# Designing an antibody Fv against a molybdopterin synthase sulfur carrier subunit

An arginine on one strand of the target, the sulfur carrier subunit of bacterial molybdopterin synthase, meets both chains of the starting antibody. The heavy chain offers it backbone hydrogen bonds, and the light chain an opposite charge. From there the site extends over a short loop and a neighboring helix.

Target sequence: MKIFLKYFSIYRDRFQKEEATRDYPSASSIKEIFLSHFQEGEDVEKFLKYTRFAVNAEFVPIETILNEGDELVFIPPVSGG

Starting Fv: VH: QVQLQQSGAELVKPGASVKISCKASGVTYPFFYMNWVKQRPGKGLEWIGQISPYSGSTNYNGKFKGKATLTADKSSSTAYMQLSSLSSEDSAVYFCARIQHSGDGILFAYWGQGTSVTVSS VL: DIQMTQTTSSLSASLGDRVTISCRASQDISKELNWYQQKPDGTVKLLIYYASRLYSGVPSRFSGSGSGTDYSLTISNLEQEDIATYFCQQTYNEPWTFGGGTKLEIK

The predicted pose of the binder on its target:
């Protein structure tokens, strides 16, 4: 399943990239995809707390199951840490 | 650190099936995808497929569809690969490898020690 | 499928040497290229990802370069522990394919 990823703000800086196309198993959730972006043992709780998610320009819950060709965006707070 | 421990060597007859395991330890989250790789002497490495240990979702190299079946038990952090209808071409070392997807790459960052499967005539 | 070619199957070098291992893809893979080390005991470790990025804990004498279809791994100041087989891998398109390997020996 191919997913189009968009990285803004802190995520653009972290991954040194504005966008990527990545392959995931069919029926992968946003949660699985998002958490796979972090190293083992990293404290991800603050990222989970304040990140919002959009699929095809619509805000969605983190448990949302993705489909082939979906555009997934990780949306951090606009001006906060 | 993350460690991947694979099950021991297997000696099997043609036409049989074998199921090998890969247990992850030192992991904080079960969401990192597990992959399987075949290595035959002189043939290099071949990617077989991947599984989410959390959801059980899979995708395969088309060459291994019908040959390999990937499963996982998230409660024990263990992934499995079953190989069916074994022939001499299936004699190889099989690795599990855990990947990290990121914006700047797909990383096979952690590898198991390998499991030798020998299909005897 | 994308074919990955390592034309040199084995090479010998002396301690302290600088060696370069080449890898060619059958199409542009946009730097989605990893390098792995397999020691004689069979253990595999990631060295380089995204063509040139050094994985955590890997000695800085390892470096990667390339773009498009042509990539290389360079080992500077060769050490005894660098006796291994080195594989490239593309992660641009499934199936993710590997090169045939380059065996490095110290003479």
């Amino acid at each position: 399943m191919k997913i189009f990823l968009k990285y803004f703000s802190i995520y653009r800086d972290r991954f040194q990239k504005e966008e990527a196309t990545r392959d995931y198993p069919s029926a992968s959730s946003i949660k699985e995809i998002f958490l796979s972006h972090f190293q083992e043992g990293e404290d991800v709780e603050k990222f989970l707390k304040y990140t919002r998610f959009a699929v095809n320009a619509e805000f969605v819950p983190i448990e949302t199951i993705l489909n082939e060709g979906d555009e997934l965006v990780f949306i951090p707070p606009v001006s906060g840490g | 650190q993350v460690q991947l421990q694979q099950s021991g060597a297997e000696l099997v007859k043609p036409g049989a099936s074998v199921k090998i395991s890969c247990k992850a330890s030192g992991v904080t989250y079960p969401f990192f995808y597990m992959n399987w790789v075949k290595q035959r002497p002189g043939k290099g490495l071949e990617w077989i497929g991947q599984i989410s240990p959390y959801s059980g979702s899979t995708n395969y190299n088309g060459k291994f569809k019908g040959k390999a079946t990937l499963t996982a038990d998230k409660s024990s952090s263990t992934a499995y690969m079953q190989l069916s209808s074994l022939s001499s071409e299936d004699s190889a070392v099989y690795f599990c490898a855990r990947i990290q997807h990121s914006g700047d790459g797909i990383l096979f960052a952690y590898w198991g020690q390998g499991t030798s499967v020998t299909v005897s005539s | 499928d994308i074919q990955m070619t390592q034309t040199t199957s084995s090479l010998s070098a002396s301690l302290g040497d600088r060696v370069t291992i080449s890898c060619r893809a059958s199409q542009d893979i946009s730097k989605e290229l990893n390098w792995y080390q397999q020691k004689p005991d069979g253990t595999v470790k990631l060295l380089i990802y995204y063509a040139s990025r050094l994985y955590s804990g890997v000695p800085s004498r390892f470096s990667g370069s390339g773009s498009g279809t042509d990539y290389s791994l360079t080992i500077s100041n060769l050490e005894q522990e660098d006796i291994a087989t080195y594989f490239c891998q593309q992660t641009y398109n499934e199936p993710w394919t590997f090169g045939g390997g380059t065996k490095l020996e110290i003479k």

Residues are numbered sequentially along each chain, not by an antibody convention. All structures and effects described here come from computation, and none has been measured. Each trial is compared with the parent sequence, meaning the best design up to that point.

## Trial 1: Heavy-chain Y33H/R98G

Heavy-chain Y33, in CDR-H1, rests against target Y24, P25 and S36 and hydrogen-bonds to S28. Heavy-chain R98, in CDR-H3, forms a salt bridge with target E40. Under Y33H/R98G, predicted affinity falls, and the parent sequence stays. The variant cannot be placed reliably on the target. The smaller ring, the lost charge or both may be responsible.

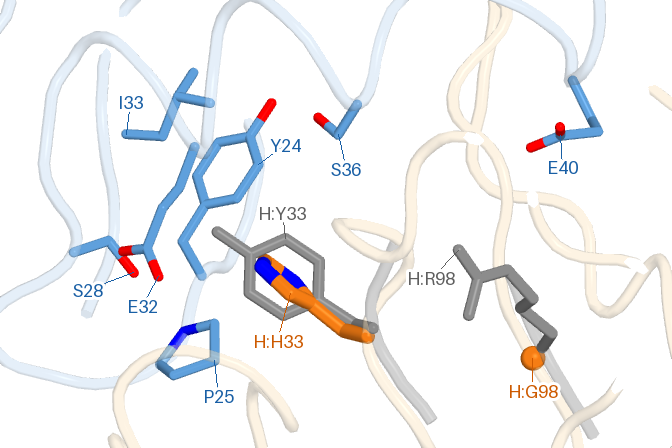
Heavy-chain Y33H/R98G near target Y24, P25, S36 and E40, with old side chains gray, new ones orange and target residues blue. Each close-up shows one of several predicted models, with close polar atoms joined by dashes; the discussion ignores those that don't recur across predictions.

## Trial 2: Heavy-chain S102T/I106T

In CDR-H3, the S102 backbone hydrogen-bonds to target R22, which I106 only grazes. The S102T/I106T variant is predicted to bind about as well as the parent sequence and is not kept. Both contacts persist, plausibly because neither depends much on the side chain.

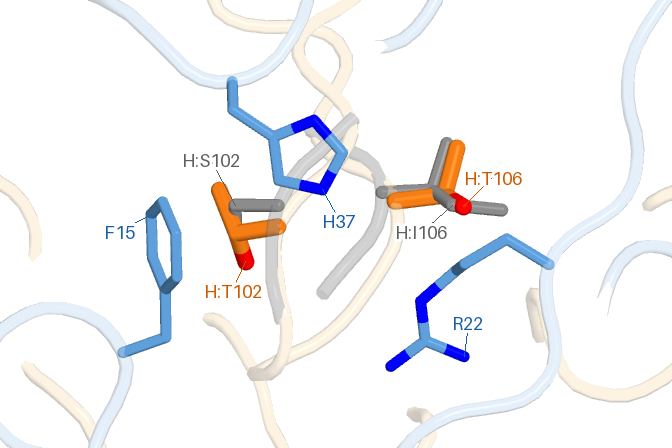
Heavy-chain S102T/I106T with target F15, R22 and H37.

## Trial 3: Heavy-chain G103W

Heavy-chain G103 hydrogen-bonds through its backbone to target K17 and R22. Were the binder to take on G103W, the expected result would be weaker binding, so glycine stays. No dependable binding geometry emerges. A bulky indole probably cannot fit where the backbone approaches the target so closely.

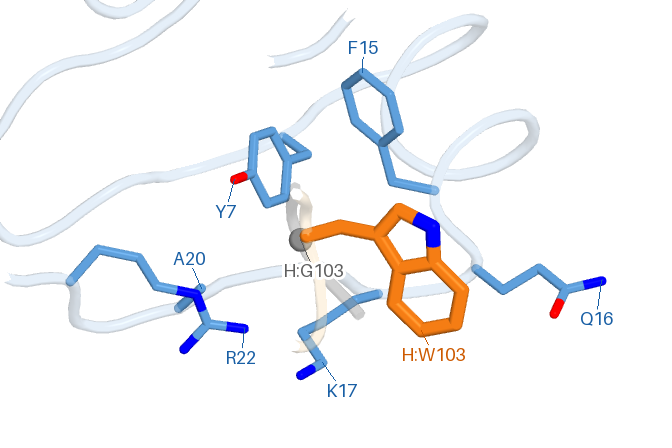
Heavy-chain G103W with target Y7, F15, K17 and R22.

## Trial 4: Heavy-chain Y33F

Y33F removes the hydroxyl from heavy-chain Y33, which hydrogen-bonds to target S28 and lies against Y24, P25 and S36. Relative to the parent sequence, it is predicted to favor complex formation and is carried forward. Phenylalanine gives up the hydrogen bond, keeps the other contacts and adds target E32. The site seems to suit a nonpolar ring, perhaps because burying a hydroxyl costs more than its bond repays.

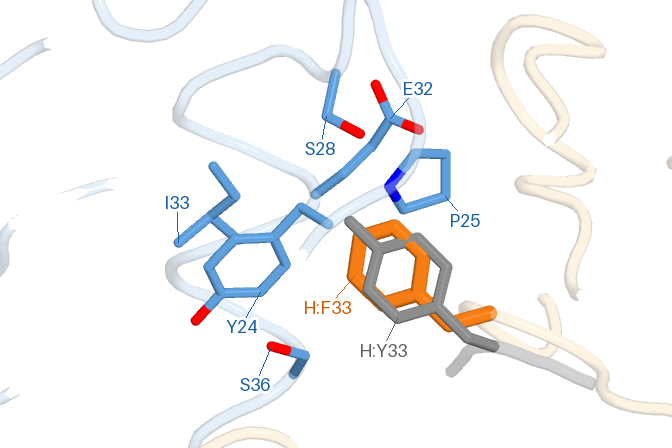
Heavy-chain Y33F with target Y24, P25, S28, E32 and S36.

## Trial 5: Heavy-chain S57L

Heavy-chain S57, in CDR-H2, hydrogen-bonds to the backbone of target S26. Under S57L, computed affinity drops, and the substitution is discarded. Leucine touches target A27 but cannot make that bond, and its bulk may hold CDR-H2 away from the target loop.

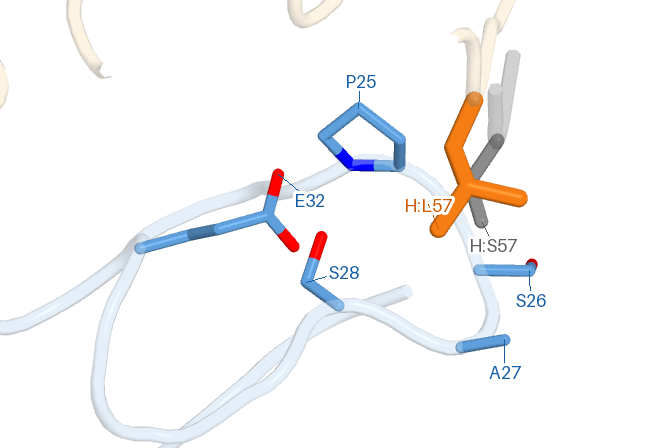
Heavy-chain S57L with target P25, S26 and A27.

## Trial 6: Heavy-chain Q100R and light-chain E94L

Heavy-chain Q100 brushes target S36 through Q39, at the end of a helix. Light-chain E94, in CDR-L3, sits against the like-charged target D23. This variant is predicted to bind better and becomes the parent sequence.

R100 lies against target H37 and F38, L94 keeps the D23 contact, and heavy-chain H101 gains a backbone hydrogen bond to target Y24. Leucine removes a likely repulsion, while a positive charge may suit the helix's C-terminal end. The two contributions cannot be separated.

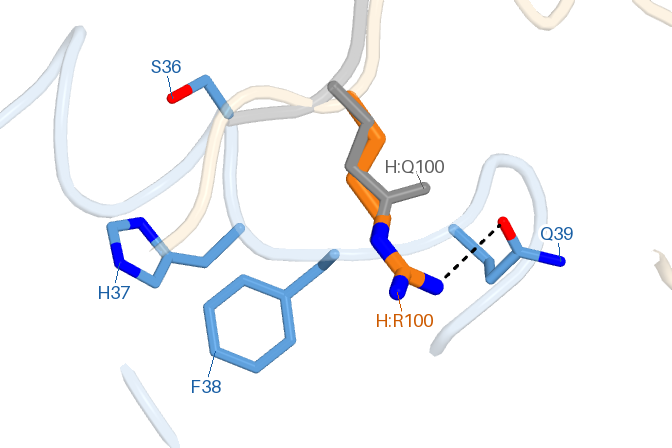
Heavy-chain Q100R with target S36, H37, F38 and Q39.

## Trial 7: Heavy-chain F33P

Heavy-chain F33 contacts target Y24, P25, E32 and S36. With F33P, the expected result would be a large loss of binding, so phenylalanine remains. The complex can no longer be modelled with confidence. Proline removes the aromatic surface and may also distort the backbone.

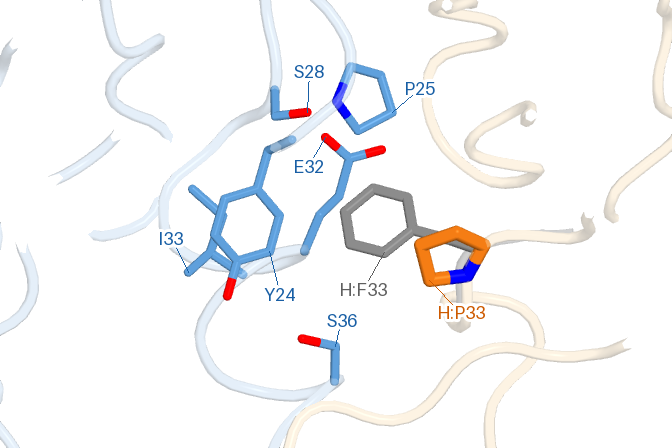
Heavy-chain F33P with target Y24, P25, E32 and S36.

## Trial 8: Heavy-chain F33V and light-chain E32Y

Here valine replaces the same ring against target Y24 and P25, and tyrosine replaces light-chain E32, the CDR-L1 salt-bridge partner of target R22. Relative to the parent sequence, the pair is predicted to strongly disfavor complex formation and is dropped. Its placement on the target is uncertain. Valine is probably too short to fill the ring's space, and tyrosine lacks the charge, but neither can be blamed alone.

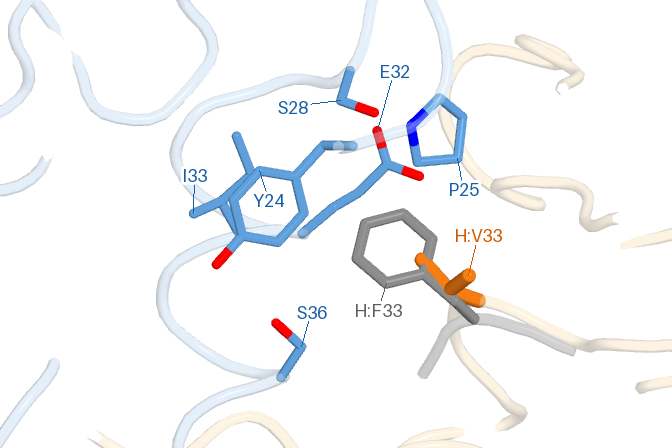
Heavy-chain F33V, with the variant laid onto the earlier design's pose, near target Y24, P25, E32 and S36.

## Trial 9: Heavy-chain F31L/R100E

Heavy-chain F31 lies on target K31 and L35, and R100 on target H37 and F38. Under F31L/R100E, predicted affinity falls steeply, and the parent sequence stands. L31 makes no lasting contact, E100 shifts to target Q39, and heavy-chain H101 loses its hydrogen bonds to target D23, Y24 and S36. Losing a ring and placing an acid near target E40 could each loosen the hold on the helix.

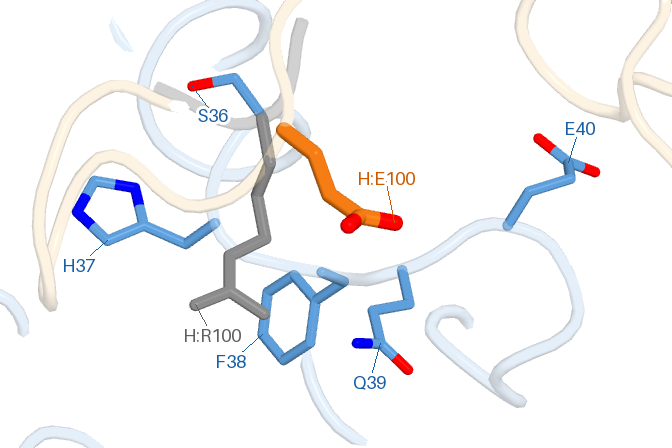
Heavy-chain R100E with target H37, F38, Q39 and E40.

## Trial 10: Heavy-chain I106E/Y110A

Heavy-chain I106 touches target R22, and Y110 touches target E40. The I106E/Y110A variant binds about the same in the prediction and is not adopted. E106 stays against R22 without forming a salt bridge, A110 loses contact, and heavy-chain H101 trades some contacts for others. Either both side chains matter little or their effects cancel.

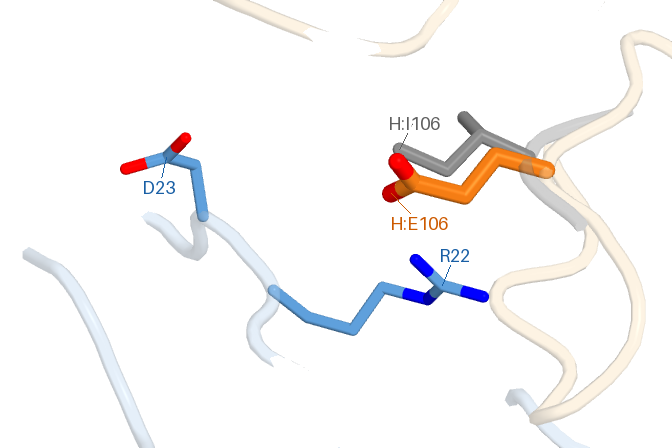
Heavy-chain I106E with target R22 and D23.

## Trial 11: Heavy-chain Y29F

Heavy-chain Y29 rests on target L35, V44 and L48 and hydrogen-bonds to E45. Were the binder to take on Y29F, essentially no change in binding would be expected, and tyrosine is retained. Yet F29 has no persistent contact with the target. The contacts do not explain this tolerance, though the patch may be peripheral.

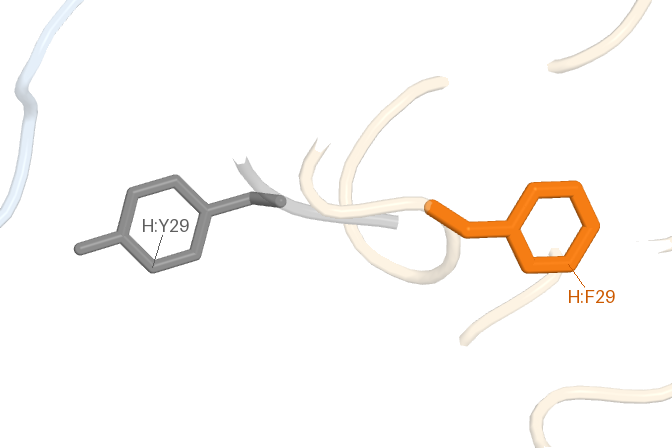
Heavy-chain Y29F, with the old binder laid onto the new pose and no target residue close enough to be drawn.

## Trial 12: Heavy-chain I106Y

I106Y puts a ring where heavy-chain I106 meets target R22. Relative to the parent sequence, it is predicted to disfavor complex formation and is set aside. Tyrosine keeps that contact and hydrogen-bonds to the target D23 backbone, but heavy-chain H101 loses its bonds to D23 and Y24. Unlike threonine or glutamate, the ring may be large enough to disturb CDR-H3 at a net cost.

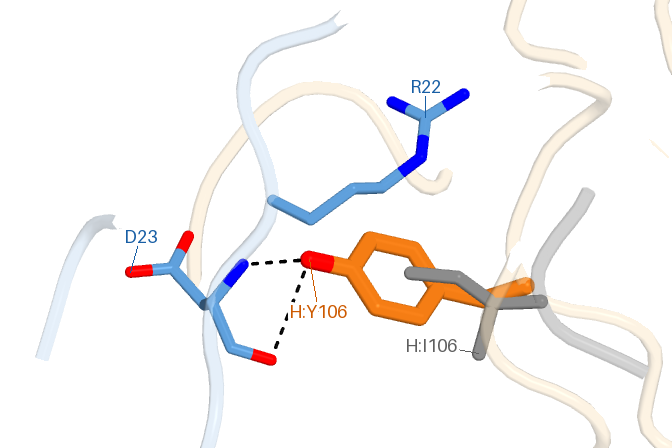
Heavy-chain I106Y with target R22 and D23.

## Trial 13: Heavy-chain F31Y/A109E

Heavy-chain F31 contacts target K31 and L35, while A109 has no regular contact. Under F31Y/A109E, predicted affinity rises, and both substitutions enter the parent sequence.

Y31 adds target E32, and E109 just reaches Q39. Elsewhere, heavy-chain T28 hydrogen-bonds to target E40 as Y110 leaves it, and light-chain E32 gains a salt bridge with target K17. A ring with a polar tip may suit this partly charged helix face, although neither substitution is tested alone.

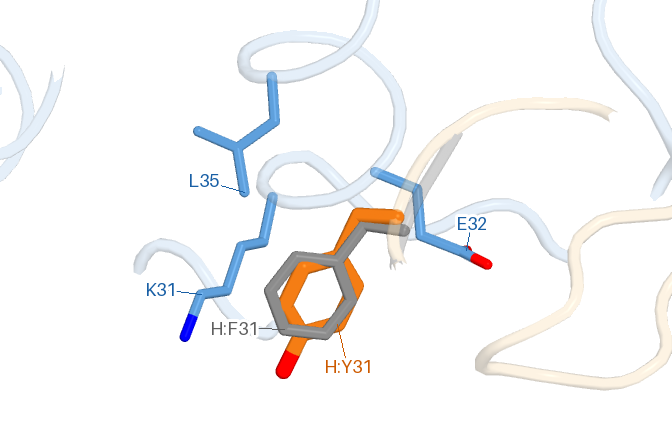
Heavy-chain F31Y with target K31, E32 and L35.

## Trial 14: Light-chain E32R

Light-chain E32 now forms salt bridges with target K17 and R22. The E32R variant is predicted to bind far worse, so glutamate stays. Arginine puts a positive charge beside both basic residues, and heavy-chain R100 loses target H37 and F38. Attraction has probably become repulsion, in keeping with the poor result for the variant carrying tyrosine here.

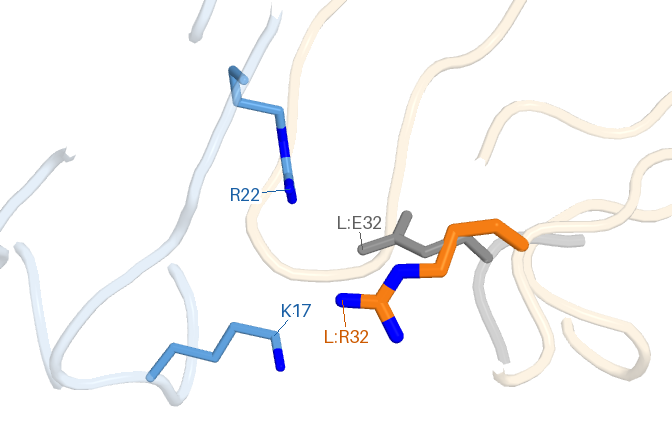
Light-chain E32R with target K17 and R22.

## Trial 15: Heavy-chain G103A

The backbone of heavy-chain G103 hydrogen-bonds to target Y7, K17 and R22. Were it to become alanine, a loss of binding would be expected, and the parent sequence is unchanged. The methyl group touches target Y7 and F15, but only the bond to R22 survives. Together with G103W, this suggests that the close backbone fit requires glycine.

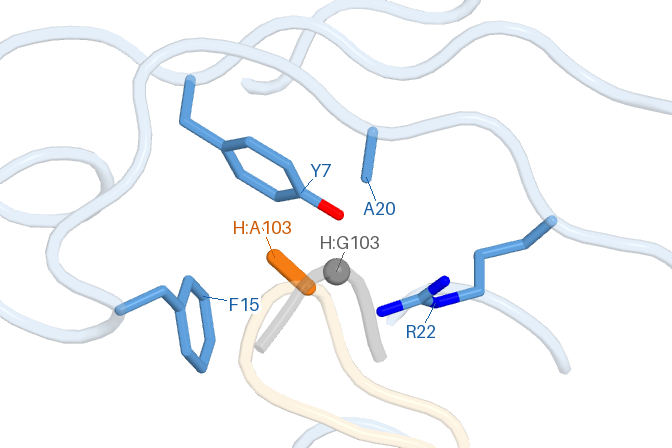
Heavy-chain G103A with target Y7, F15, A20 and R22.

## Trial 16: Heavy-chain S57G

Heavy-chain S57 touches target P25 and hydrogen-bonds to the S26 backbone. Relative to the parent sequence, S57G is predicted to favor complex formation and is carried forward. Glycine itself only skims the loop, but heavy-chain S55 gains a hydrogen bond to the target A27 backbone, and F33 reaches target S28 and I33. Removing the side chain apparently lets its neighbors settle closer.

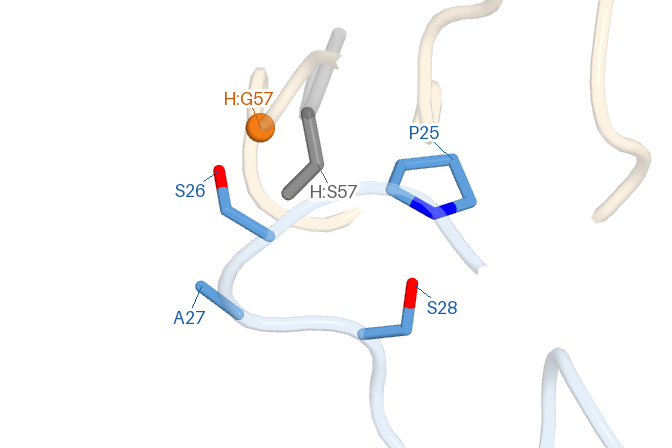
Heavy-chain S57G with target P25, S26, A27 and S28.

## Trial 17: Light-chain S56H

Light-chain S56, in CDR-L2, lies at the fringe of target Q39. Under S56H, computed affinity hardly moves, and serine is kept. Histidine makes the same faint contact, so this position probably contributes little.

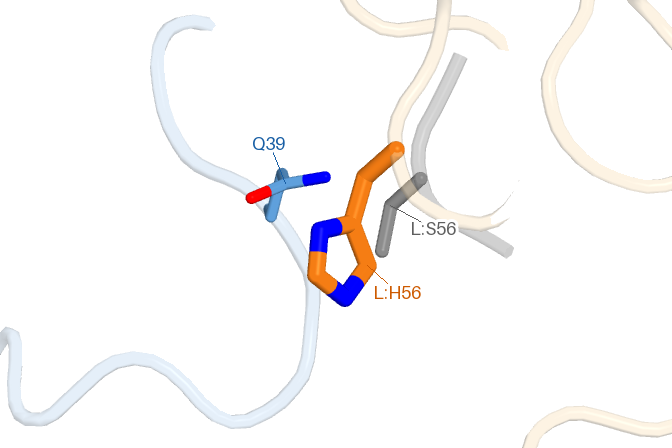
Light-chain S56H with target Q39.

## Trial 18: Heavy-chain G57Q

Heavy-chain G57 lightly touches target P25 and S26. The G57Q variant is predicted to bind worse and is discarded. Glutamine lies against target S26 and A27, but heavy-chain F33 and S55 lose the contacts gained with glycine. Since both leucine and glutamine fare poorly, size seems to matter more than polarity here.

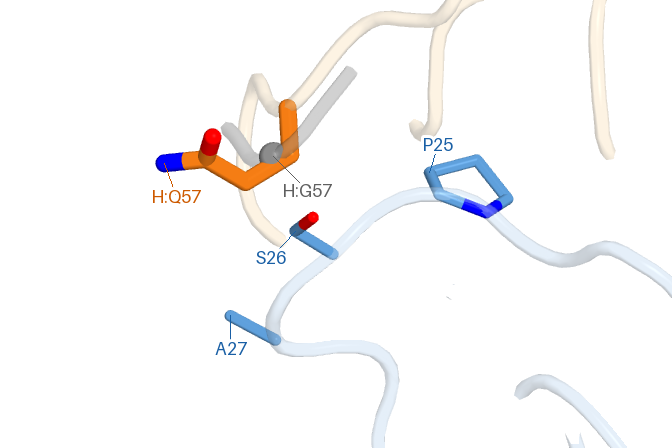
Heavy-chain G57Q with target P25, S26 and A27.

## The resulting design

The best design is that of trial 16, carrying heavy-chain F31Y/Y33F/S57G/Q100R/A109E and light-chain E94L. Its interface is modelled with confidence, and it is predicted to bind far better than the starting Fv.

Final Fv: VH: QVQLQQSGAELVKPGASVKISCKASGVTYPYFFMNWVKQRPGKGLEWIGQISPYSGGTNYNGKFKGKATLTADKSSSTAYMQLSSLSSEDSAVYFCARIRHSGDGILFEYWGQGTSVTVSS VL: DIQMTQTTSSLSASLGDRVTISCRASQDISKELNWYQQKPDGTVKLLIYYASRLYSGVPSRFSGSGSGTDYSLTISNLEQEDIATYFCQQTYNLPWTFGGGTKLEIK

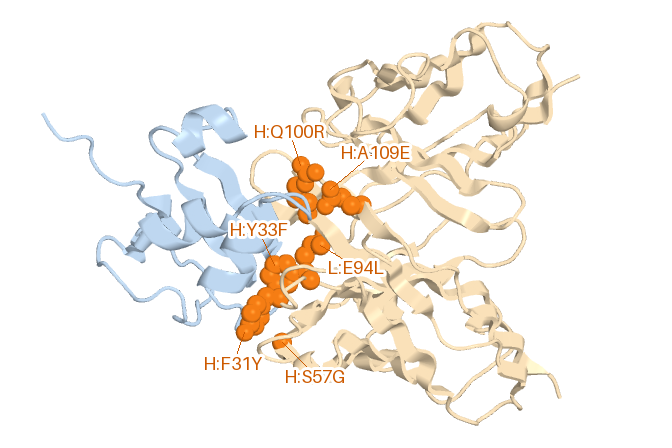
The whole final complex, with the target pale blue, the binder pale orange and side chains that differ from the start as orange spheres.

## What the target asks of a binder

The predictions favor phenylalanine at heavy-chain 33, against target Y24, P25 and the adjacent helix. They favor an acid at light-chain 32, facing target K17 and R22. They also favor glycine at heavy-chain 57 and 103, where the absence of a side chain appears to let the backbone and neighboring residues approach the target.

With less certainty, because the evidence comes from paired substitutions, they favor tyrosine at heavy-chain 31, arginine at heavy-chain 98 and 100 near target H37 through E40, and a neutral residue at light-chain 94 beside target D23. Heavy-chain 29, 102 and 110 and light-chain 56 appear to tolerate the changes tried.

The predictions disfavor losing the ring at heavy-chain 33, a positive charge at light-chain 32, and added bulk at heavy-chain 57, 103 or 106. Above all, they warn against side chains that gain contacts of their own at the expense of nearby backbone hydrogen bonds.